Side-chain changes in a minibinder against a Myxococcota histidine kinase

The target is a histidine kinase from Myxococcota, possibly a single domain of it: MLCQEIMKTEIQCIMAEDTIQAAAAKMRDANVGFLPVCDGAWRVLGTLTDRDLALRVLAESRPLSTKAGDVMTREVIACRPEDDVLRAEQLMGQHHKSRVLCTEADGRLVGVISLSDIAQREDDRKAAQTMRRVTEREAAHRAGPA

The starting binder is a 69-residue minibinder: SILRELERLAMVAGVVIAGDGHSAELIEAFQETVRRGLAAIPPEDSPQARRVRRAFERQMRELARLARQ

The site is mostly helical. One stretch of the target presents Q21, A24, A25, M27 and R28, and another presents D50, R51, L53, A54, L55, L58 and A59, followed by S61 and L64 in a loop. The binder's first helix lies against this surface through R8, M11, V12, V15 and V16. The backbone of its loop residue G21 hydrogen-bonds to target R51, and its second helix contributes L26 and F30.

All structures and binding effects here are computed predictions, not measurements. Each mutant is compared with the parent sequence, meaning the best design up to that point.

For V16I/L26M, the model expects binding to fall sharply. In the parent sequence, binder V16 sits against target L53, A54 and L58, while binder L26 rests on target L55. The mutant cannot be placed reliably on the target. Both changes keep a hydrophobic side chain, which suggests that shape matters at one position or both.

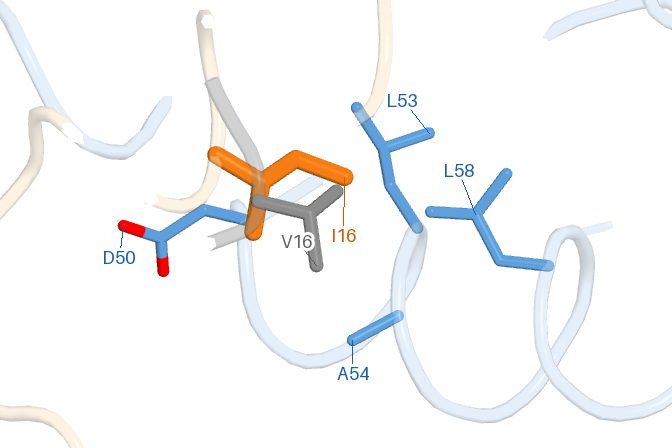
V16I beside target D50, L53, A54 and L58, with the old side chain gray, the new one orange and target residues blue, as in all close-ups. Throughout, dashed lines are the polar contacts of just the one model drawn; the text counts only contacts that most of the models share.

In the M11E/L26F mutant, the binder's predicted hold on the target is much weaker. Binder M11 normally lies across target Q21, A24, A25 and R28, but now no dependable complex forms in the model. Glutamate may be poorly suited to covering the target's alanines, despite the arginine nearby, or the ring at binder position 26 may be too bulky.

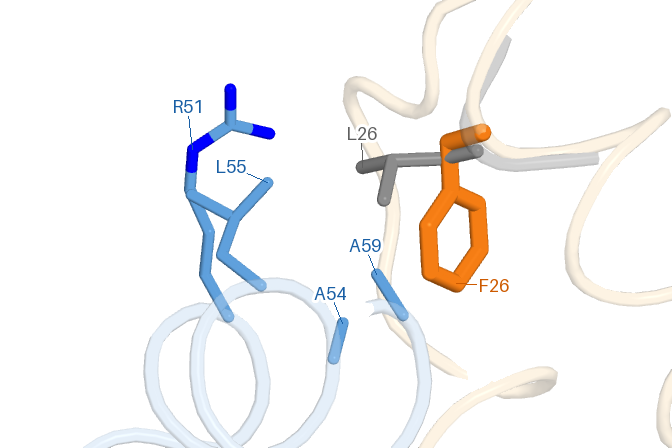
L26F, overlaid on the parent's pose, near target R51, A54, L55 and A59.

Here is the call for M11I/A29S: predicted binding is far down. Isoleucine puts a shorter, branched side chain where binder M11 reaches across the target helix, and serine adds a hydroxyl where binder A29 only grazes target A59. Either could be responsible, and the binding geometry is too uncertain to say more.

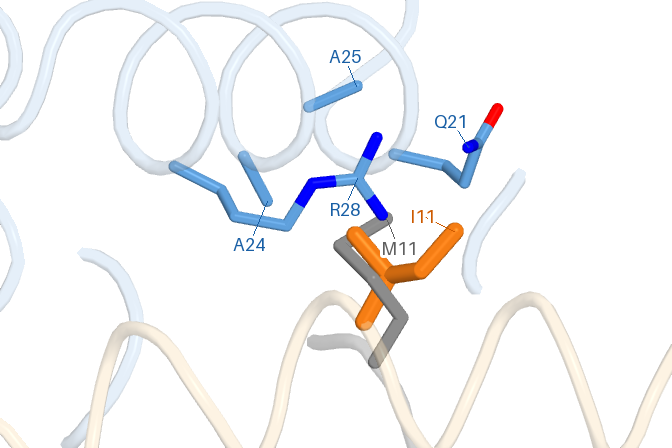
M11I with target Q21, A24, A25 and R28.

The modelled interface after R65E is plausibly less stable. Binder R65, on the third helix, has no lasting contact with the target, and the mutant has no clear binding mode. The contacts do not explain the cost of this charge reversal.

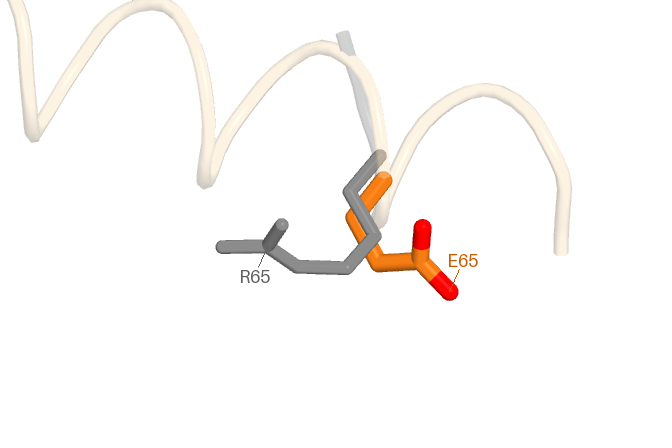
R65E, with no target residue close enough to draw.

Following L9I, the target is expected to be bound far worse than by the parent sequence. Binder L9, on the first helix, only brushes target L58 and L64, yet with isoleucine the model cannot settle on a complex. Isoleucine branches next to the backbone and favors helices less than leucine does, which may contribute.

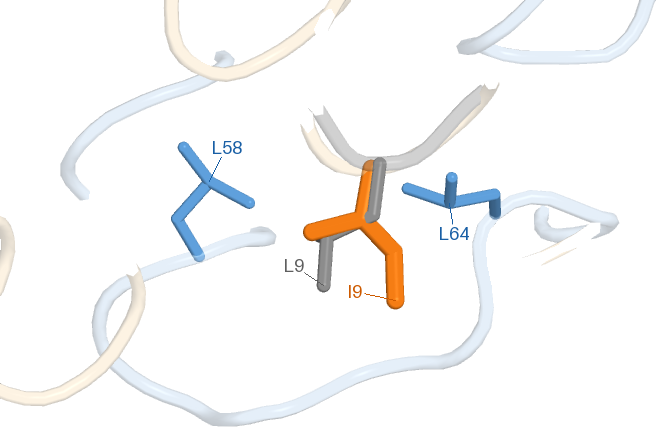
L9I near target L58 and L64.

For R8Q/S23D, the model expects binding to rise. Binder R8 lies against target Q21, and Q8 keeps that contact while adding a hydrogen bond, as amide side chains readily do with each other. In the binder's loop, neither S23 nor D23 engages the target consistently. The hydrogen bond is a possible explanation, but neither change is tested alone. Both enter the parent sequence.

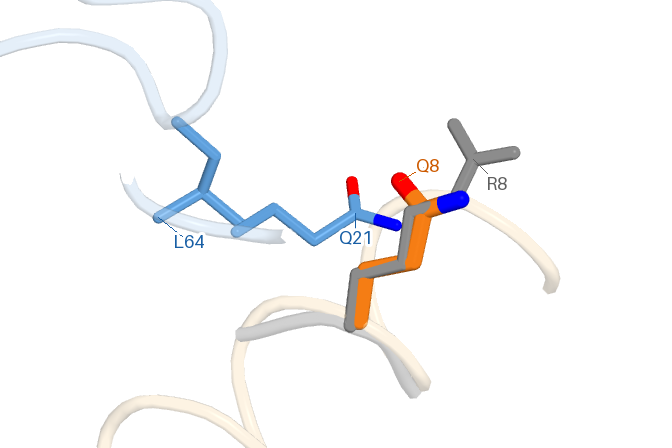
R8Q with target Q21 and L64.

In the L9I mutant of this new parent sequence, the binder's computed hold is weaker. Leucine and isoleucine both touch target L64, but contacts shift elsewhere. Binder V12 gains target L53, binder V16 trades target L53 and L58 for D50, and target R51 loses its hydrogen bond to binder G21 while gaining a salt bridge to binder D23. A new salt bridge is thus no guarantee of a better design.

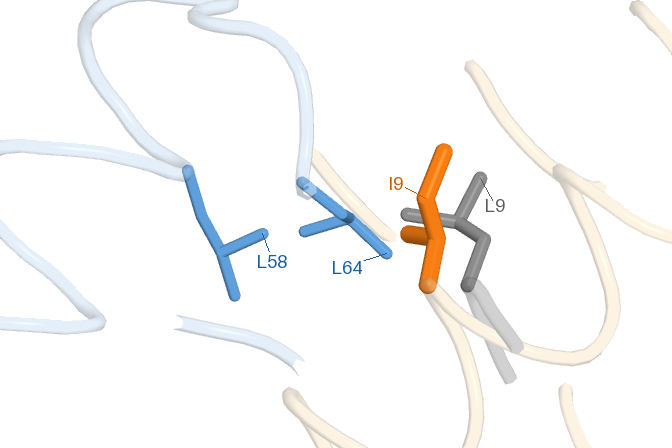
L9I beside target L58 and L64.

The call for L26E is that predicted binding is steeply down. Binder L26 makes a leucine-to-leucine contact with target L55, whereas the mutant finds no convincing placement. A carboxylate is costly to withdraw from water, and a hydrophobic neighbor probably offers too little in return.

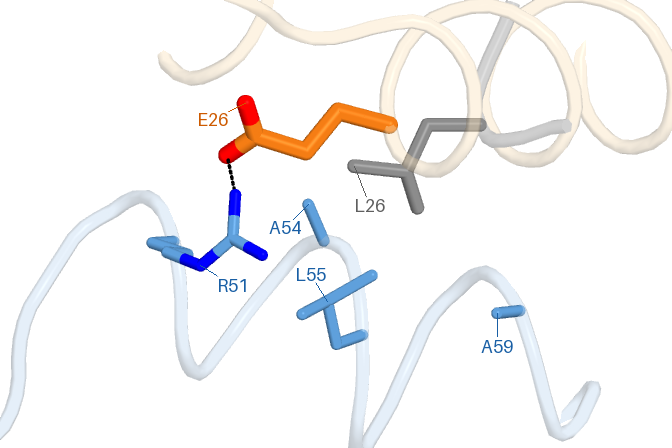
L26E among target R51, A54, L55 and A59.

After L9Y/F30Y, the modelled interface is plausibly much less stable. In the parent sequence, binder L9 meets target L64 and binder F30 meets target A54; the mutant's contacts cannot be assigned with confidence. Each tyrosine adds size and a hydroxyl beside a nonpolar partner, and either might disturb the fit.

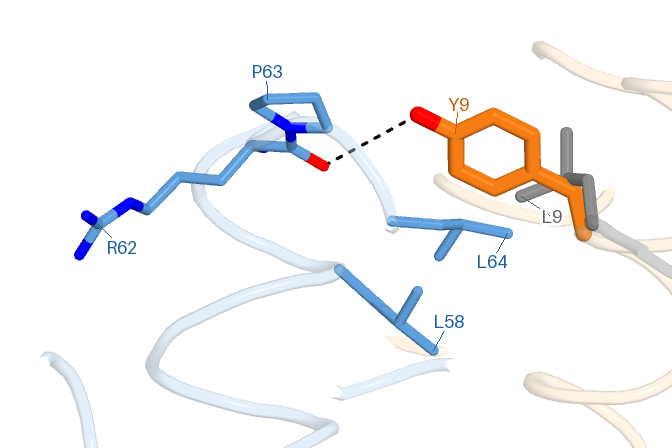
L9Y near target L58, R62, P63 and L64.

Following V12N, the target is predicted to be held far less well than by the parent sequence. Binder V12 nestles among target I20, A24, L58 and L64, and with asparagine there no well-defined complex emerges. The two side chains are similar in size, so the likely problem is a polar amide in hydrophobic surroundings.

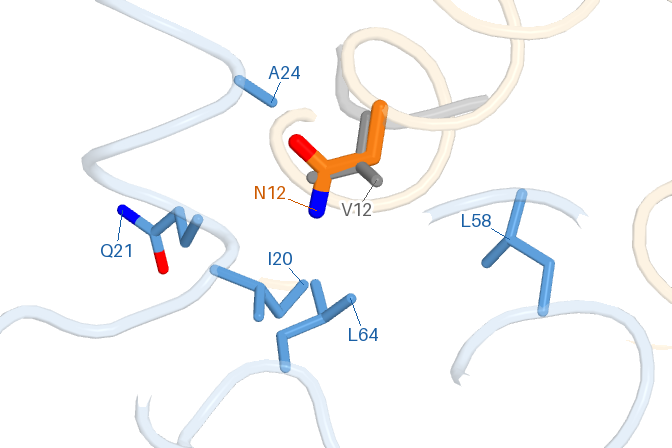
V12N, overlaid on the parent's pose, with target I20, Q21, A24, L58 and L64.

For I27F, the model expects binding to fall a long way. Binder I27, on the second helix, makes no persistent contact with the target, and the mutant's docking is uncertain. The contacts give no reason, although the larger ring might upset the binder's own packing.

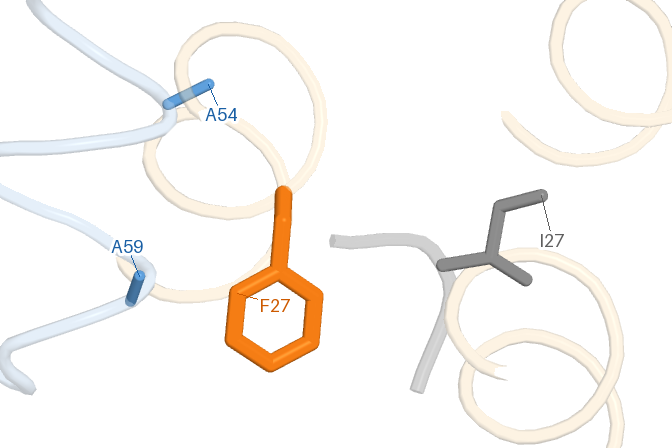
I27F, overlaid on the parent's pose, near target A54 and A59.

In the G19P/F30Y mutant, the predicted hold on the target is much weaker. Binder G19 is a loop residue that skims target D50, and binder F30 leans on target A54. No trustworthy arrangement is found after the changes. Proline may forbid a turn that glycine allows, or tyrosine may fit poorly. F30Y occurs in both this mutant and L9Y/F30Y, but neither isolates it.

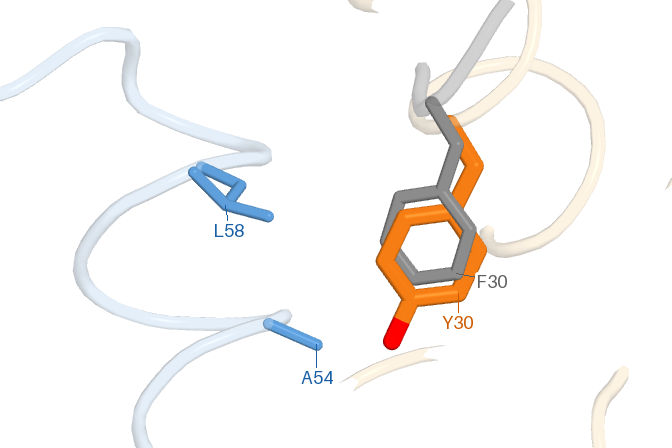
F30Y beside target A54 and L58.

Here is the call for L9E: computed binding is sharply down. Glutamate still touches target L64, as binder L9 does, so a lost contact is not the explanation. Together with the isoleucine and tyrosine mutants, this suggests that the position depends on both the shape and the nonpolar character of leucine.

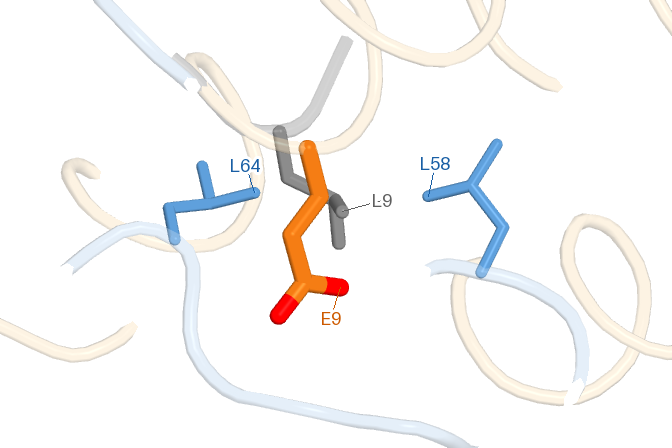
L9E with target L58 and L64.

The predicted interface after L26R is plausibly far less stable. The contact between binder L26 and target L55 gives way to an ill-defined complex. Repulsion from target R51 is conceivable, but glutamate fares badly here too, so the simpler inference is that this position needs a hydrophobic side chain.

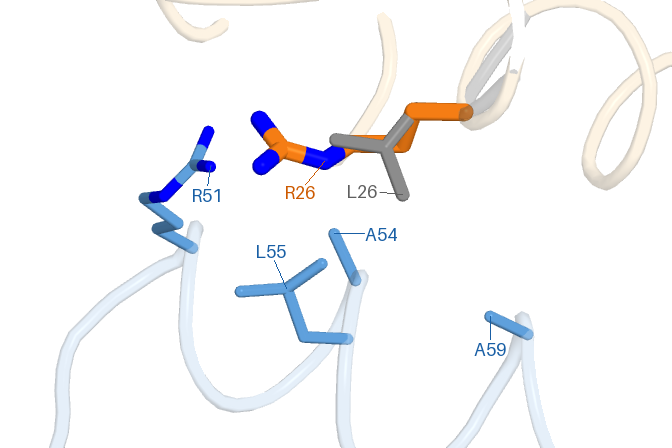
L26R, overlaid on the parent's pose, near target R51, A54, L55 and A59.

Following V15P, the target is expected to be bound much worse than by the parent sequence. Binder V15 fits against target A24, M27 and R28, and the model cannot place the mutant with any certainty. Proline lacks the backbone NH that a helix uses for hydrogen bonding, so it may distort the first helix as well as altering this contact.

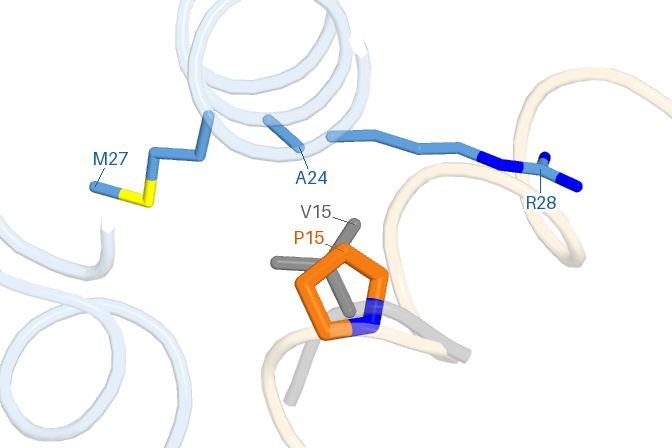
V15P facing target A24, M27 and R28.

For A13L, the model expects binding to rise. Binder A13, on the first helix, scarcely reaches target L58, whereas leucine sits against it. The longer side chain probably fills spare room and covers more of this hydrophobic residue. A13L joins R8Q/S23D in the parent sequence.

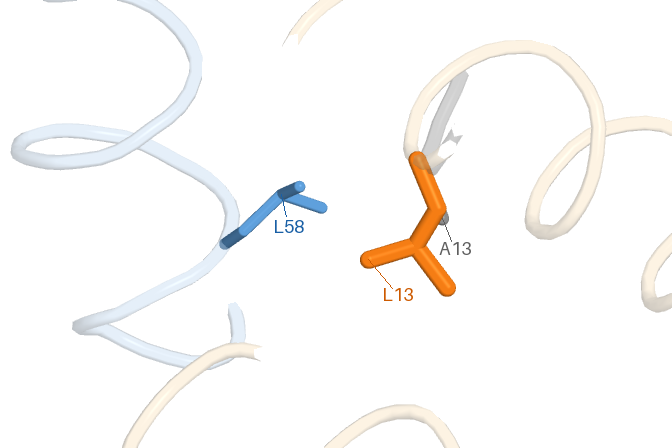
A13L beside target L58.

In the F30S mutant, the binder's predicted hold on the target is much stronger. Binder F30 rests on target A54, which serine hardly reaches, but the first helix also shifts its contacts. Binder L9 gains target L58, binder V12 gains target L53, and binder V16 exchanges target L53 and L58 for D50. Removing the ring may let the binder seat itself better. However, the same shifts at V12 and V16 accompany the predicted loss with L9I, so they cannot explain the gain alone. F30S is kept.

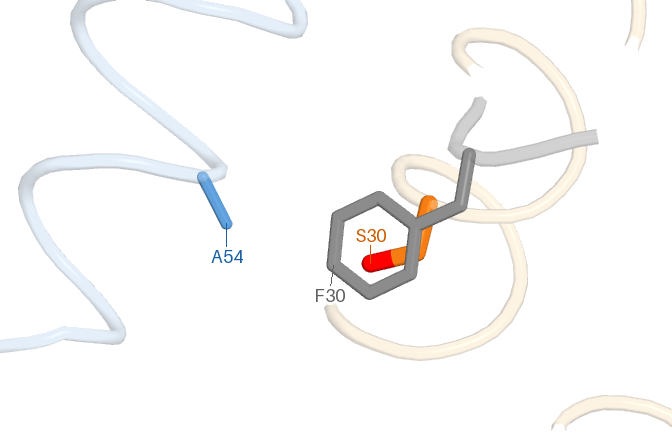
F30S near target A54.

The best design overall is R8Q/A13L/S23D/F30S, predicted to bind far better than the start: SILRELEQLAMVLGVVIAGDGHDAELIEASQETVRRGLAAIPPEDSPQARRVRRAFERQMRELARLARQ

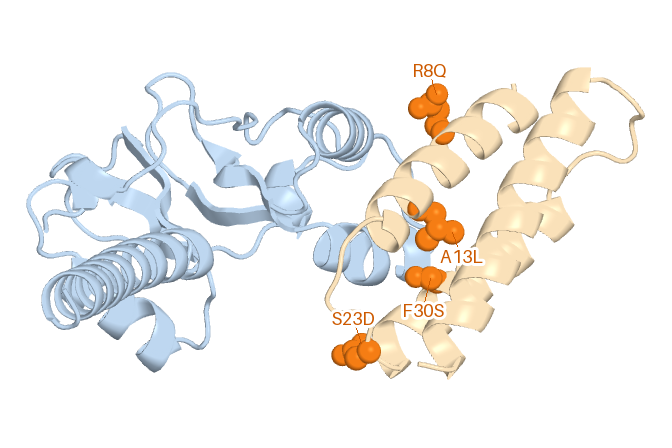
The whole final complex, with the target pale blue, the binder pale orange and the side chains that differ from the start as orange spheres.

In this confidently modelled complex, the binder's first helix carries much of the interface, and the predictions favor nonpolar side chains along it. Binder M11 and V15 cover the area around target A24 and R28, while binder V16 meets target D50 and A54. Binder L9, V12 and L13 gather around target L58, joined by T33 from the second helix. Leucine is preferred at binder positions 9 and 13, and also at 26, where it rests on target R51 and L55. At binder position 30, a small serine is favored over phenylalanine.

Polar contacts surround this patch. Binder Q8 hydrogen-bonds to target Q21, binder D23 and E25 form salt bridges with target R51, and binder R36 hydrogen-bonds to target S61 and the backbone of L58, although none of these is tested in isolation.

The predictions argue against charge at binder positions 9 and 26, a polar amide at 12, isoleucine at 9 and proline at 15. They also favor keeping binder I27 and R65, despite their lack of steady target contact. Overall, they favor an intact helix with closely fitting hydrophobic side chains around target A24 and L58, little bulk opposite target A54 from the second helix, and polar partners for target Q21 and R51.